Side-chain changes in a minibinder against a Pseudomonas DUF6957 protein

The target is a DUF6957 domain-containing protein from Pseudomonas. The site considered here is a patch where its helices, strands and loops meet.

Target sequence: MEAAQLAYFLLHGAEHVEGLASSDDQLIELAKTRSGDKPYCVIRSWILLDVMVSHTDEKTLQAQGLQPTVLLGREIIFDSRTQCSRPGGLRSSFLYSQVGSVFESKDTLYYLAGPGFRNHTSLTAVLTLDNVGWRVTQDAM

Starting minibinder, 67 residues: GKVDLEKMTVAEFSKYIVKHYLKWKKNPSTKGLSIEEFDYTFAKLPDYAKGEISKKELVKILEKELN

Structure prediction before any mutation:
């Protein structure tokens, strides 16, 4: 499955979701102030993906404090690990918590800038994203 | 009403699969696809959109897997 086919599929039927409305510079400052010691990213052009998993897999994730949702981002405005923007997309690990437009994985806070989307997808689709060259931020540190 | 799979767009197929998944998630004893079968069927939608399988083949997969 090619990345273009996958992107097309991920957006069909997607729900529009509001994000943080401030400028990039304001969001970077907000993220720096609110993230504490945790690594963070400011992301534009993002999609929340609710992954269709079995009841057993969902319970396994829940036992680890996780939910079967991942974040897909195309524009990394700022990454605290590199202290700059970077090209390419990212896929987060599974959701630990979300408060408003701040998506928290186990090891990273993602500040969701501007409008985005939310859709359901399969686990195979998520794994295909990894194989077709989307960057994954969770292992950078 | 009755659902005519041959008249569905890719977006409508996607929503149909998700709808069945959500019904199954709420009641696991619901007859239908296993999660592996949902995953396989969902993964075939891009192949159809690319033209690698025919609409007739996609409808057969969906009818077998979702109905």
């Amino acid at each position: 499955m090619e990345a273009a086919q996958l992107a097309y599929f991920l957006l069909h039927g997607a729900e529009h979701v509001e994000g943080l409305a401030s400028s990039d510079d304001q969001l970077i400052e907000l993220a720096k102030t609110r993230s504490g010691d945790k690594p963070y990213c400011v992301i534009r052009s993002w999609i929340l993906l609710d992954v269709m998993v079995s009841h057993t897999d969902e319970k396994t994730l829940q036992a680890q404090g996780l939910q079967p949702t991942v974040l897909l981002g195309r524009e990394i405005i700022f990454d605290s690990r590199t202290q700059c923007s970077r090209p390419g997309g990212l896929r987060s690990s599974f959701l630990y918590s979300q408060v408003g437009s701040v998506f928290e994985s186990k090891d990273t806070l993602y500040y969701l800038a501007g409008p985005g989307f939310r859709n359901h997808t399969s686990l195979t689709a998520v794994l295909t994203l990894d194989n077709v060259g989307w960057r994954v931020t969770q292992d950078a540190m | 009403g009755k659902v005519d799979l041959e008249k569905m767009t890719v977006a409508e197929f996607s929503k149909y699969i998700v709808k069945h998944y959500l019904k199954w998630k709420k009641n696991p004893s619901t007859k239908g696809l296993s999660i592996e079968e949902f995953d396989y069927t969902f993964a075939k939608l891009p192949d159809y959109a690319k033209g690698e399988i025919s609409k007739k083949e996609l409808v057969k997969i969906l009818e077998k897997e979702l109905n």

On the target, the site includes F9, H55, E58, L123 and T124 in helices, H120 and T121 in a strand, and M1, H12, G13, M52, V53, S54 and S122 in loops. All structures and binding outcomes below come from computation, and none has been measured.

Each mutant is made from, and compared with, the working design, meaning the best sequence so far. At first this is the starting minibinder, which cannot be placed on the target with any confidence.

The first mutant pairs P28T, in a binder loop, with D39Q, in helix 2, and is predicted to bind worse. Removing proline frees the backbone, while glutamine replaces a negative charge with a longer, neutral amide. Neither design has a dependable position on the target, so contacts cannot explain the difference. Both substitutions are dropped.

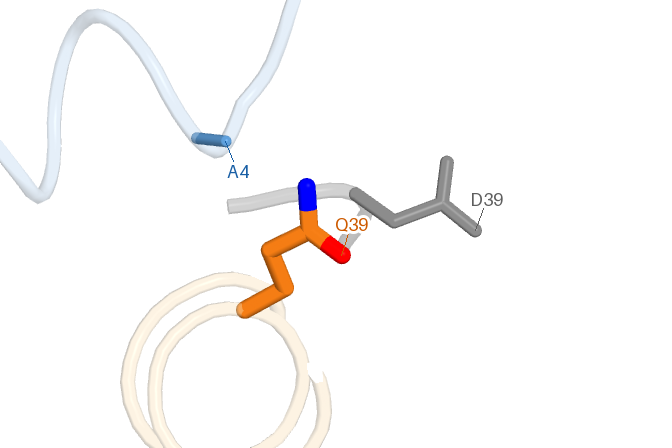
D39Q near target A4, with the old binder laid onto the new pose; in close-ups the old side chain is gray, the new one orange and target residues blue. In every panel, a dashed line is a polar contact in that particular model; only those that persist from model to model count as bonds in the text.

With K25I in helix 1 and D47E in helix 2, predicted affinity falls. One trades a flexible, positive side chain for a branched hydrocarbon, and the other lengthens an acid by one carbon. The binder's placement is uncertain before and after, and the two effects cannot be separated. The working design is unchanged.

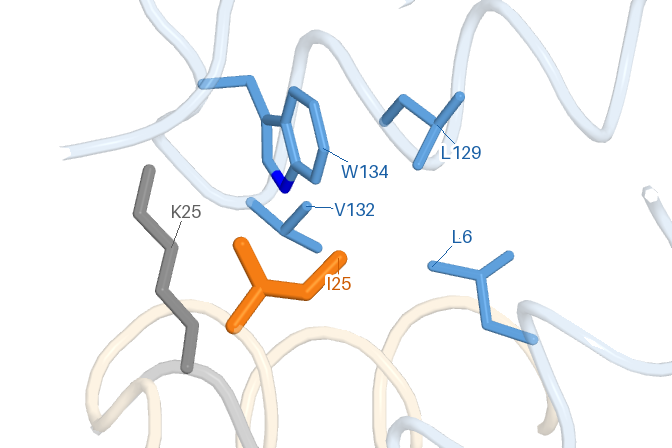
K25I with target L6, L129, V132 and W134, the old binder laid onto the new pose.

Y21R, alone in helix 1, is computed to be unfavorable. An aromatic ring gives way to a long, charged side chain that is costlier to bury. The loss belongs to this substitution, but without a reliable complex it cannot be traced to any contact. Tyrosine stays.

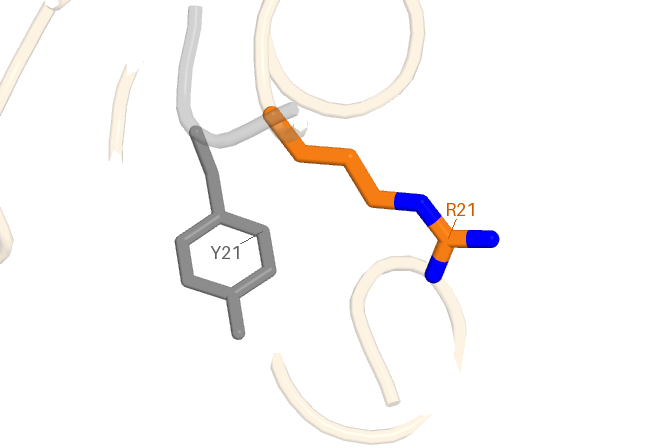
Y21R, with the old binder laid onto the new pose and no target residue close enough to draw.

K25I returns, now with A43S in helix 2, and the pair is predicted to be damaging. Serine adds a hydroxyl and generally supports a helix less well than alanine. Again there is no trustworthy arrangement to inspect. Both mutants carrying isoleucine at binder position 25 lose ground, though each has a second change that could be responsible.

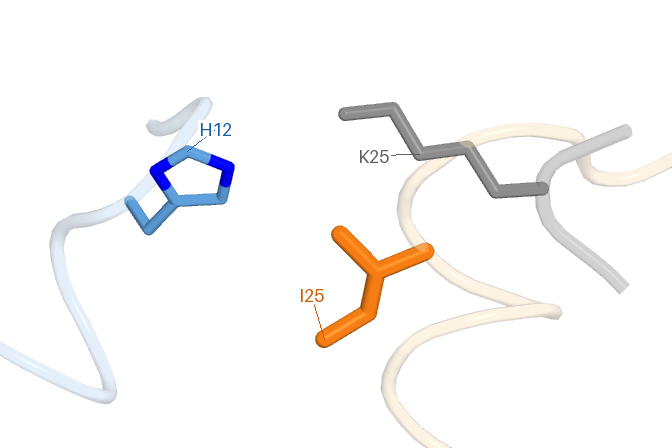
K25I beside target H12, with the old binder laid onto the new pose.

When K25H is tried by itself, predicted affinity falls. Histidine is shorter than lysine and mostly uncharged at neutral pH. All the replacements at this helix 1 position give up reach and positive charge, so those properties may matter, although the binder still has no settled placement to support that inference. Lysine is retained.

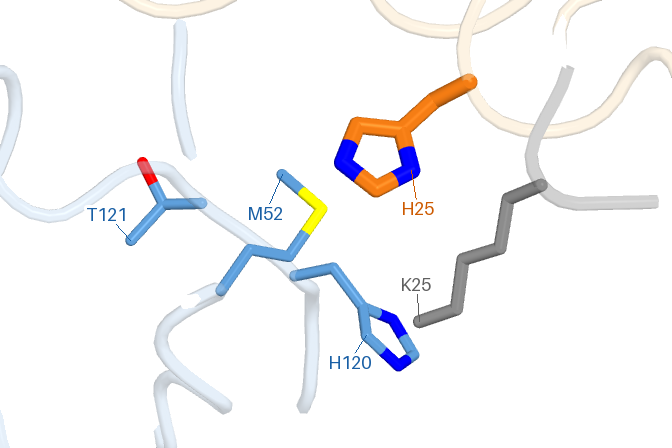
K25H with target M52, H120 and T121, the old binder laid onto the new pose.

The next mutant combines F42Y and K50Q, both in helix 2, and the modelled interface improves. Where the old phenylalanine and lysine had no assignable partners, there is now a credible complex. Binder Y42 rests against target M52, T121 and S122 and hydrogen bonds to the backbone of target H120. Binder Q50 only grazes target Q5.

Tyrosine keeps the ring of phenylalanine and adds a hydroxyl, which suits a surface where a greasy methionine lies beside polar groups. That makes F42Y the likelier contributor, but no mutant isolates it. Both substitutions enter the working design.

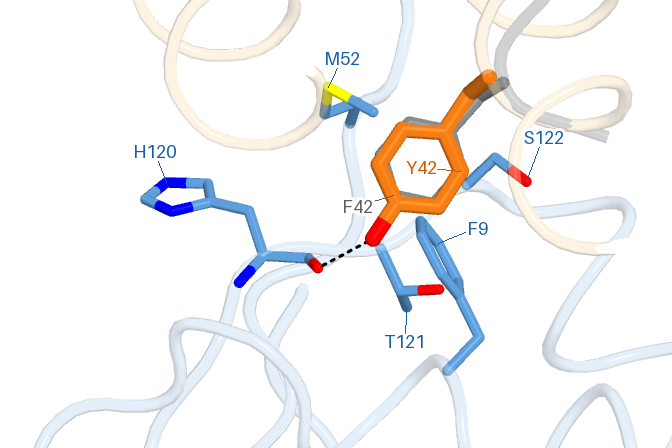
F42Y among target F9, M52, H120, T121 and S122.

I35K and L45F, together in helix 2, are predicted to bind far worse. In the working design, binder I35 lies along the target loop of M52, V53 and S54, and binder L45 meets target F9. The mutant loses its well-defined placement. A charged lysine is plausibly a poor substitute for a nonpolar side chain covering that loop, though the bulkier ring at position 45 may also contribute. The pair is set aside.

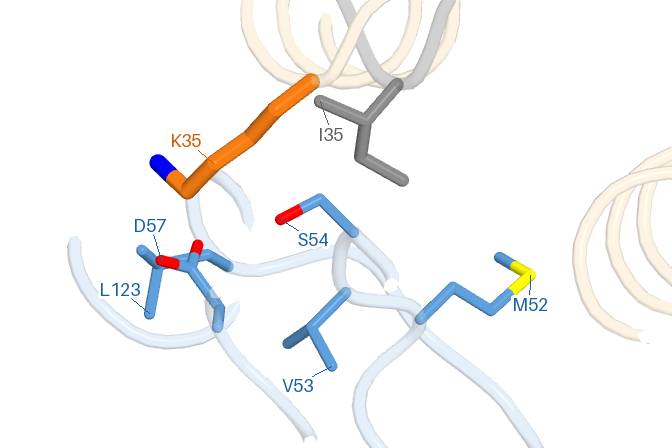
I35K with target M52, V53, S54, D57 and L123.

With K15R and Y21R in helix 1, the modelled interface deteriorates sharply. Beforehand, binder K15 sits against target G13, while binder Y21 leans on target M52 and hydrogen bonds to the backbone of V53. Afterward no reliable complex remains. K15R preserves charge, whereas Y21R removes both ring and hydroxyl. Since Y21R was also unfavorable alone, it is the stronger suspect. Neither is kept.

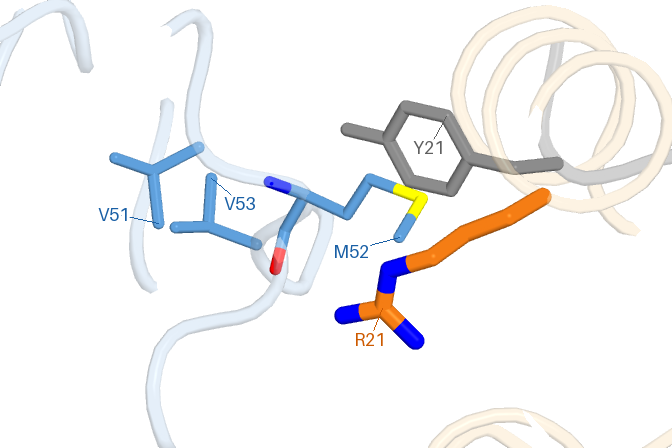
Y21R with target V51, M52 and V53, the mutant laid onto the earlier design's pose.

A11Y, in helix 1, is computed to be unfavorable. The binder's alanine touches target H12, and the tyrosine reaches both H12 and G13, but neighboring binder V10 loses its own contact with H12. The large ring may keep this part of the helix from seating closely, a reminder to check a substitution's neighbors as well as its own contacts. Alanine stays.

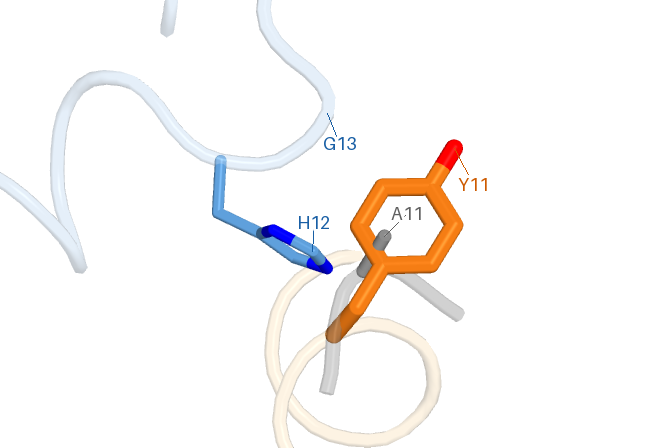
A11Y beside target H12 and G13.

Predicted affinity falls when D39S and P46Y are made together in helix 2. In the working design, binder D39 hydrogen bonds to target S122 and T124, and binder P46 nestles against target M1 and F9. The mutant docks differently: its S39 touches target F94 and bonds to that residue's backbone, while its Y46 lies against target G89, L90, R91 and W134. These contacts belong to another surface, so they say little about fit at the original site. The working design stands.

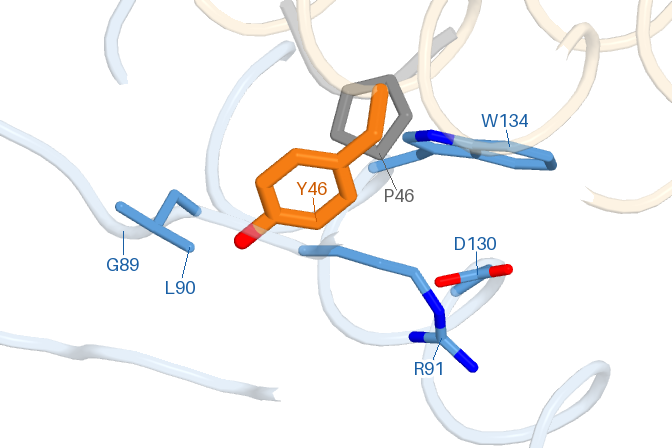
P46Y with target G89, L90, R91, D130 and W134, the old binder laid onto the new pose.

The helix 2 pair I35T and L45G is predicted to be severely damaging. The contacts of binder I35 with target M52, V53 and S54, and of binder L45 with target F9, give way to an uncertain placement. Threonine is smaller and more polar than isoleucine, and glycine removes a side chain while tending to loosen a helix. Both replacements tried at position 35 add polarity, consistent with a need for a hydrophobe, but each comes with a change at 45. This mutant is discarded.

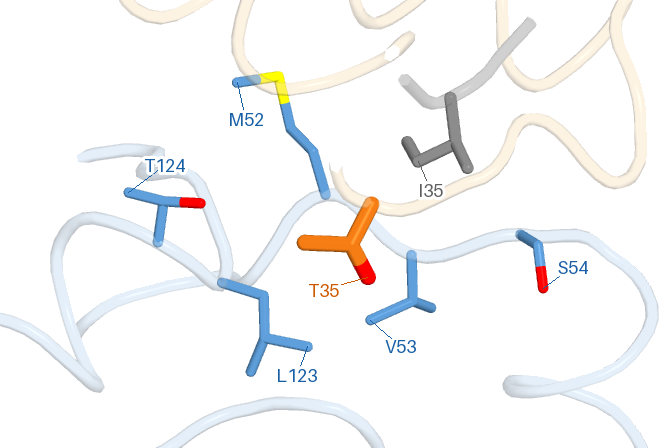
I35T with target M52, V53, S54, L123 and T124, the mutant laid onto the earlier design's pose.

G1M and M8L alter loop positions near the binder's amino terminus, and predicted affinity falls steeply. Neither original residue keeps a consistent contact with the target, yet the mutant can no longer be positioned reliably. The contacts do not explain this result, and neither change is carried forward.

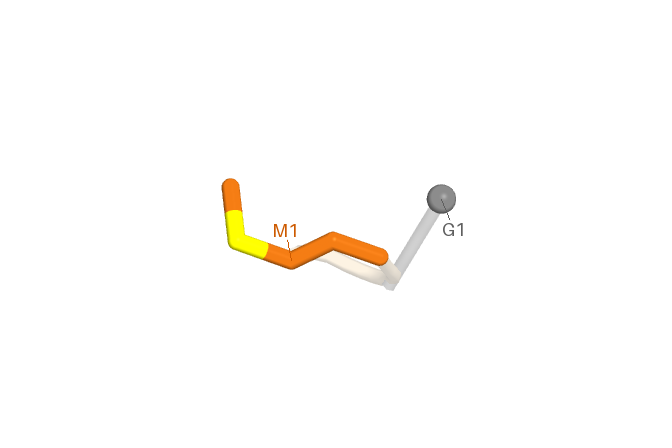
Binder G1M, with no target residue close enough to draw.

A mutant with P28Y in the loop and P46L in helix 2 is predicted to bind much worse. Binder P28 had brushed target H55, and binder P46 had rested on target M1 and F9; their replacements have no dependable partners. Proline restricts the backbone, so exchanging two at once could alter the binder's shape as well as its surface. Which matters more is unresolved, and the pair is dropped.

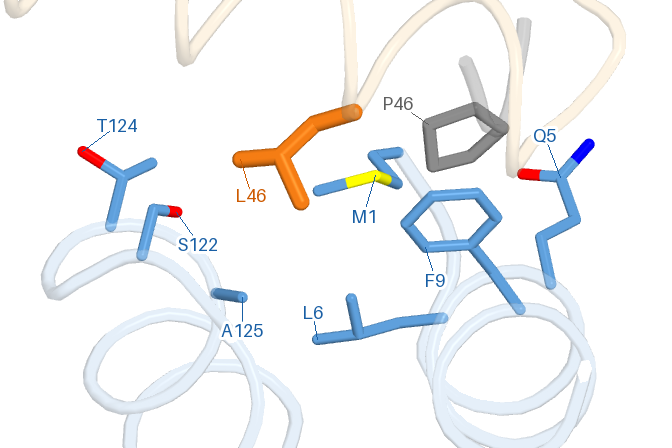
P46L with target residues including M1, Q5, L6 and F9, the mutant laid onto the earlier design's pose.

With the adjacent helix 2 substitutions L45F and P46I, the modelled interface improves greatly. Their own contacts hardly account for it. Binder L45 had met target F9, whereas F45 has no consistent partner in this model. Binder P46 had sat against target M1 and F9, whereas I46 only skims M1, L6 and F9.

The gains appear elsewhere. Binder S14 now hydrogen bonds to the backbone of target H12, binder Y21 reaches target H120, and binder Y42 hydrogen bonds to target T121, although binder V10 loses contact with target F9. One inference is that the pair lets both helices settle differently against the site. L45F and a different aliphatic replacement of P46 each appeared in much poorer mutants, so the benefit may depend on the combination. Both substitutions join the working design.

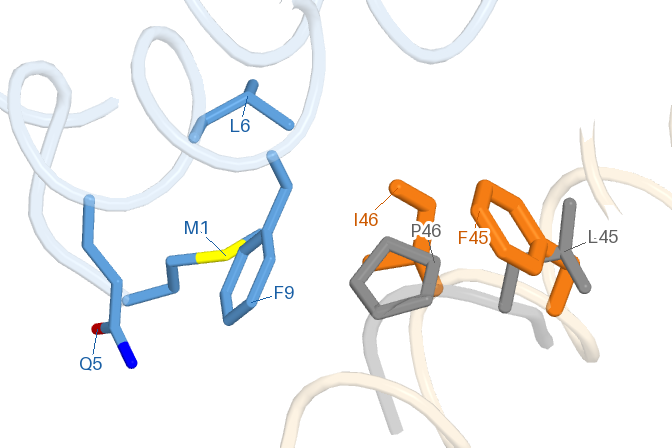
P46I and L45F with target M1, Q5, L6 and F9.

D39E, alone in helix 2, is predicted to be advantageous. In the current working design, binder D39 makes only glancing contact with target S122, L123 and T124. Glutamate hydrogen bonds to the backbone of target L123 and to T124. These residues begin a target helix, where exposed backbone amides typically welcome a negative charge. The extra carbon probably brings the carboxylate within comfortable reach, and E39 is carried forward.

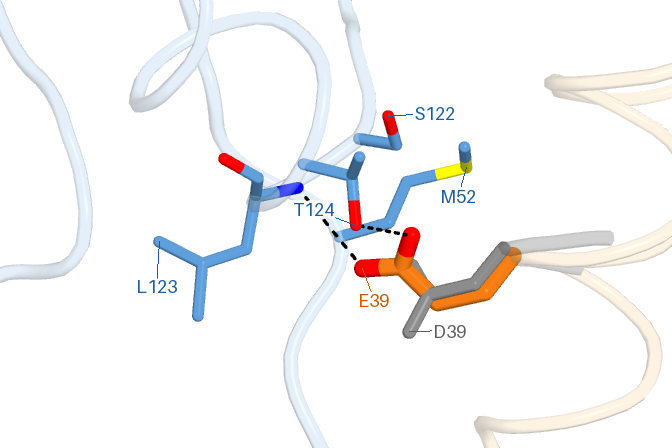
D39E with target M52, S122, L123 and T124.

With A11K in helix 1, the modelled interface deteriorates. The binder's alanine lightly touches target H12 and G13, while lysine presses against G13. Binder I46 gains firmer contact with target M1, but binder S14 loses its hydrogen bond to the backbone of target H12. As with tyrosine, a larger residue at position 11 costs a neighbor its hold on H12, suggesting that space here is limited. Alanine is retained.

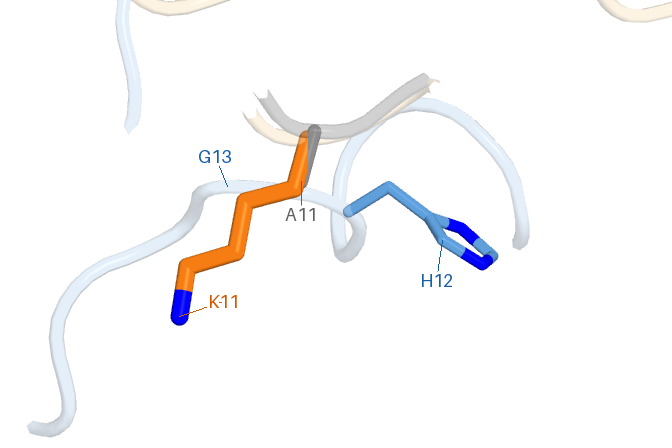
A11K beside target H12 and G13.

The best design of the series carries D39E, F42Y, L45F, P46I and K50Q. It is predicted to bind far better than the start, and its interface is modelled with confidence.

Final sequence: GKVDLEKMTVAEFSKYIVKHYLKWKKNPSTKGLSIEEFEYTYAKFIDYAQGEISKKELVKILEKELN

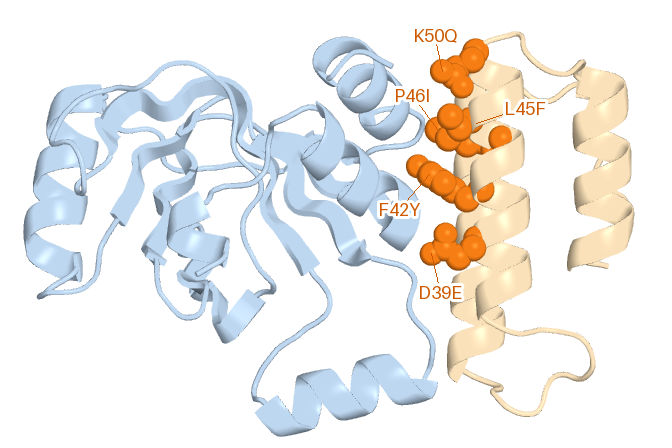
The whole final complex, with the target pale blue, the binder pale orange and side chains that differ from the start as orange spheres.

The predictions favor a binder that surrounds target M52 with nonpolar surface and adds hydrogen bonds nearby. Binder I35 covers the target loop from M52 to S54. Binder Y21 touches target M52 and H120 and bonds to the V53 backbone, while binder Y42 lies against target M52, T121 and S122 and, in the final model, bonds to T121. This points to a hydrophobe at 35 and hydroxyl-bearing rings at 21 and 42. At 39, the preference is for an acid long enough to reach target L123 and T124.

Around this center, binder K25 forms a salt bridge with target E58 and bonds through its own backbone to target H55, consistent with a preference for a long, positive side chain. Binder W24 and P28 also meet H55, and binder V18 and L22 cover target H120. Binder V10, S14 and, in the final model, F45 engage target H12, with binder K15 against target G13. Binder A49 and Q50 contact target F9, and Q50 also reaches target M1. Several of these positions were never varied, so their roles rest on the model alone.

The predictions also favor keeping binder F45 and I46 together and leaving position 11 small. They disfavor arginine at 21, the loss of lysine at 25 and, on the evidence of paired substitutions only, polar residues at 35 and changes to the binder's loop residues at 1, 8 and 28.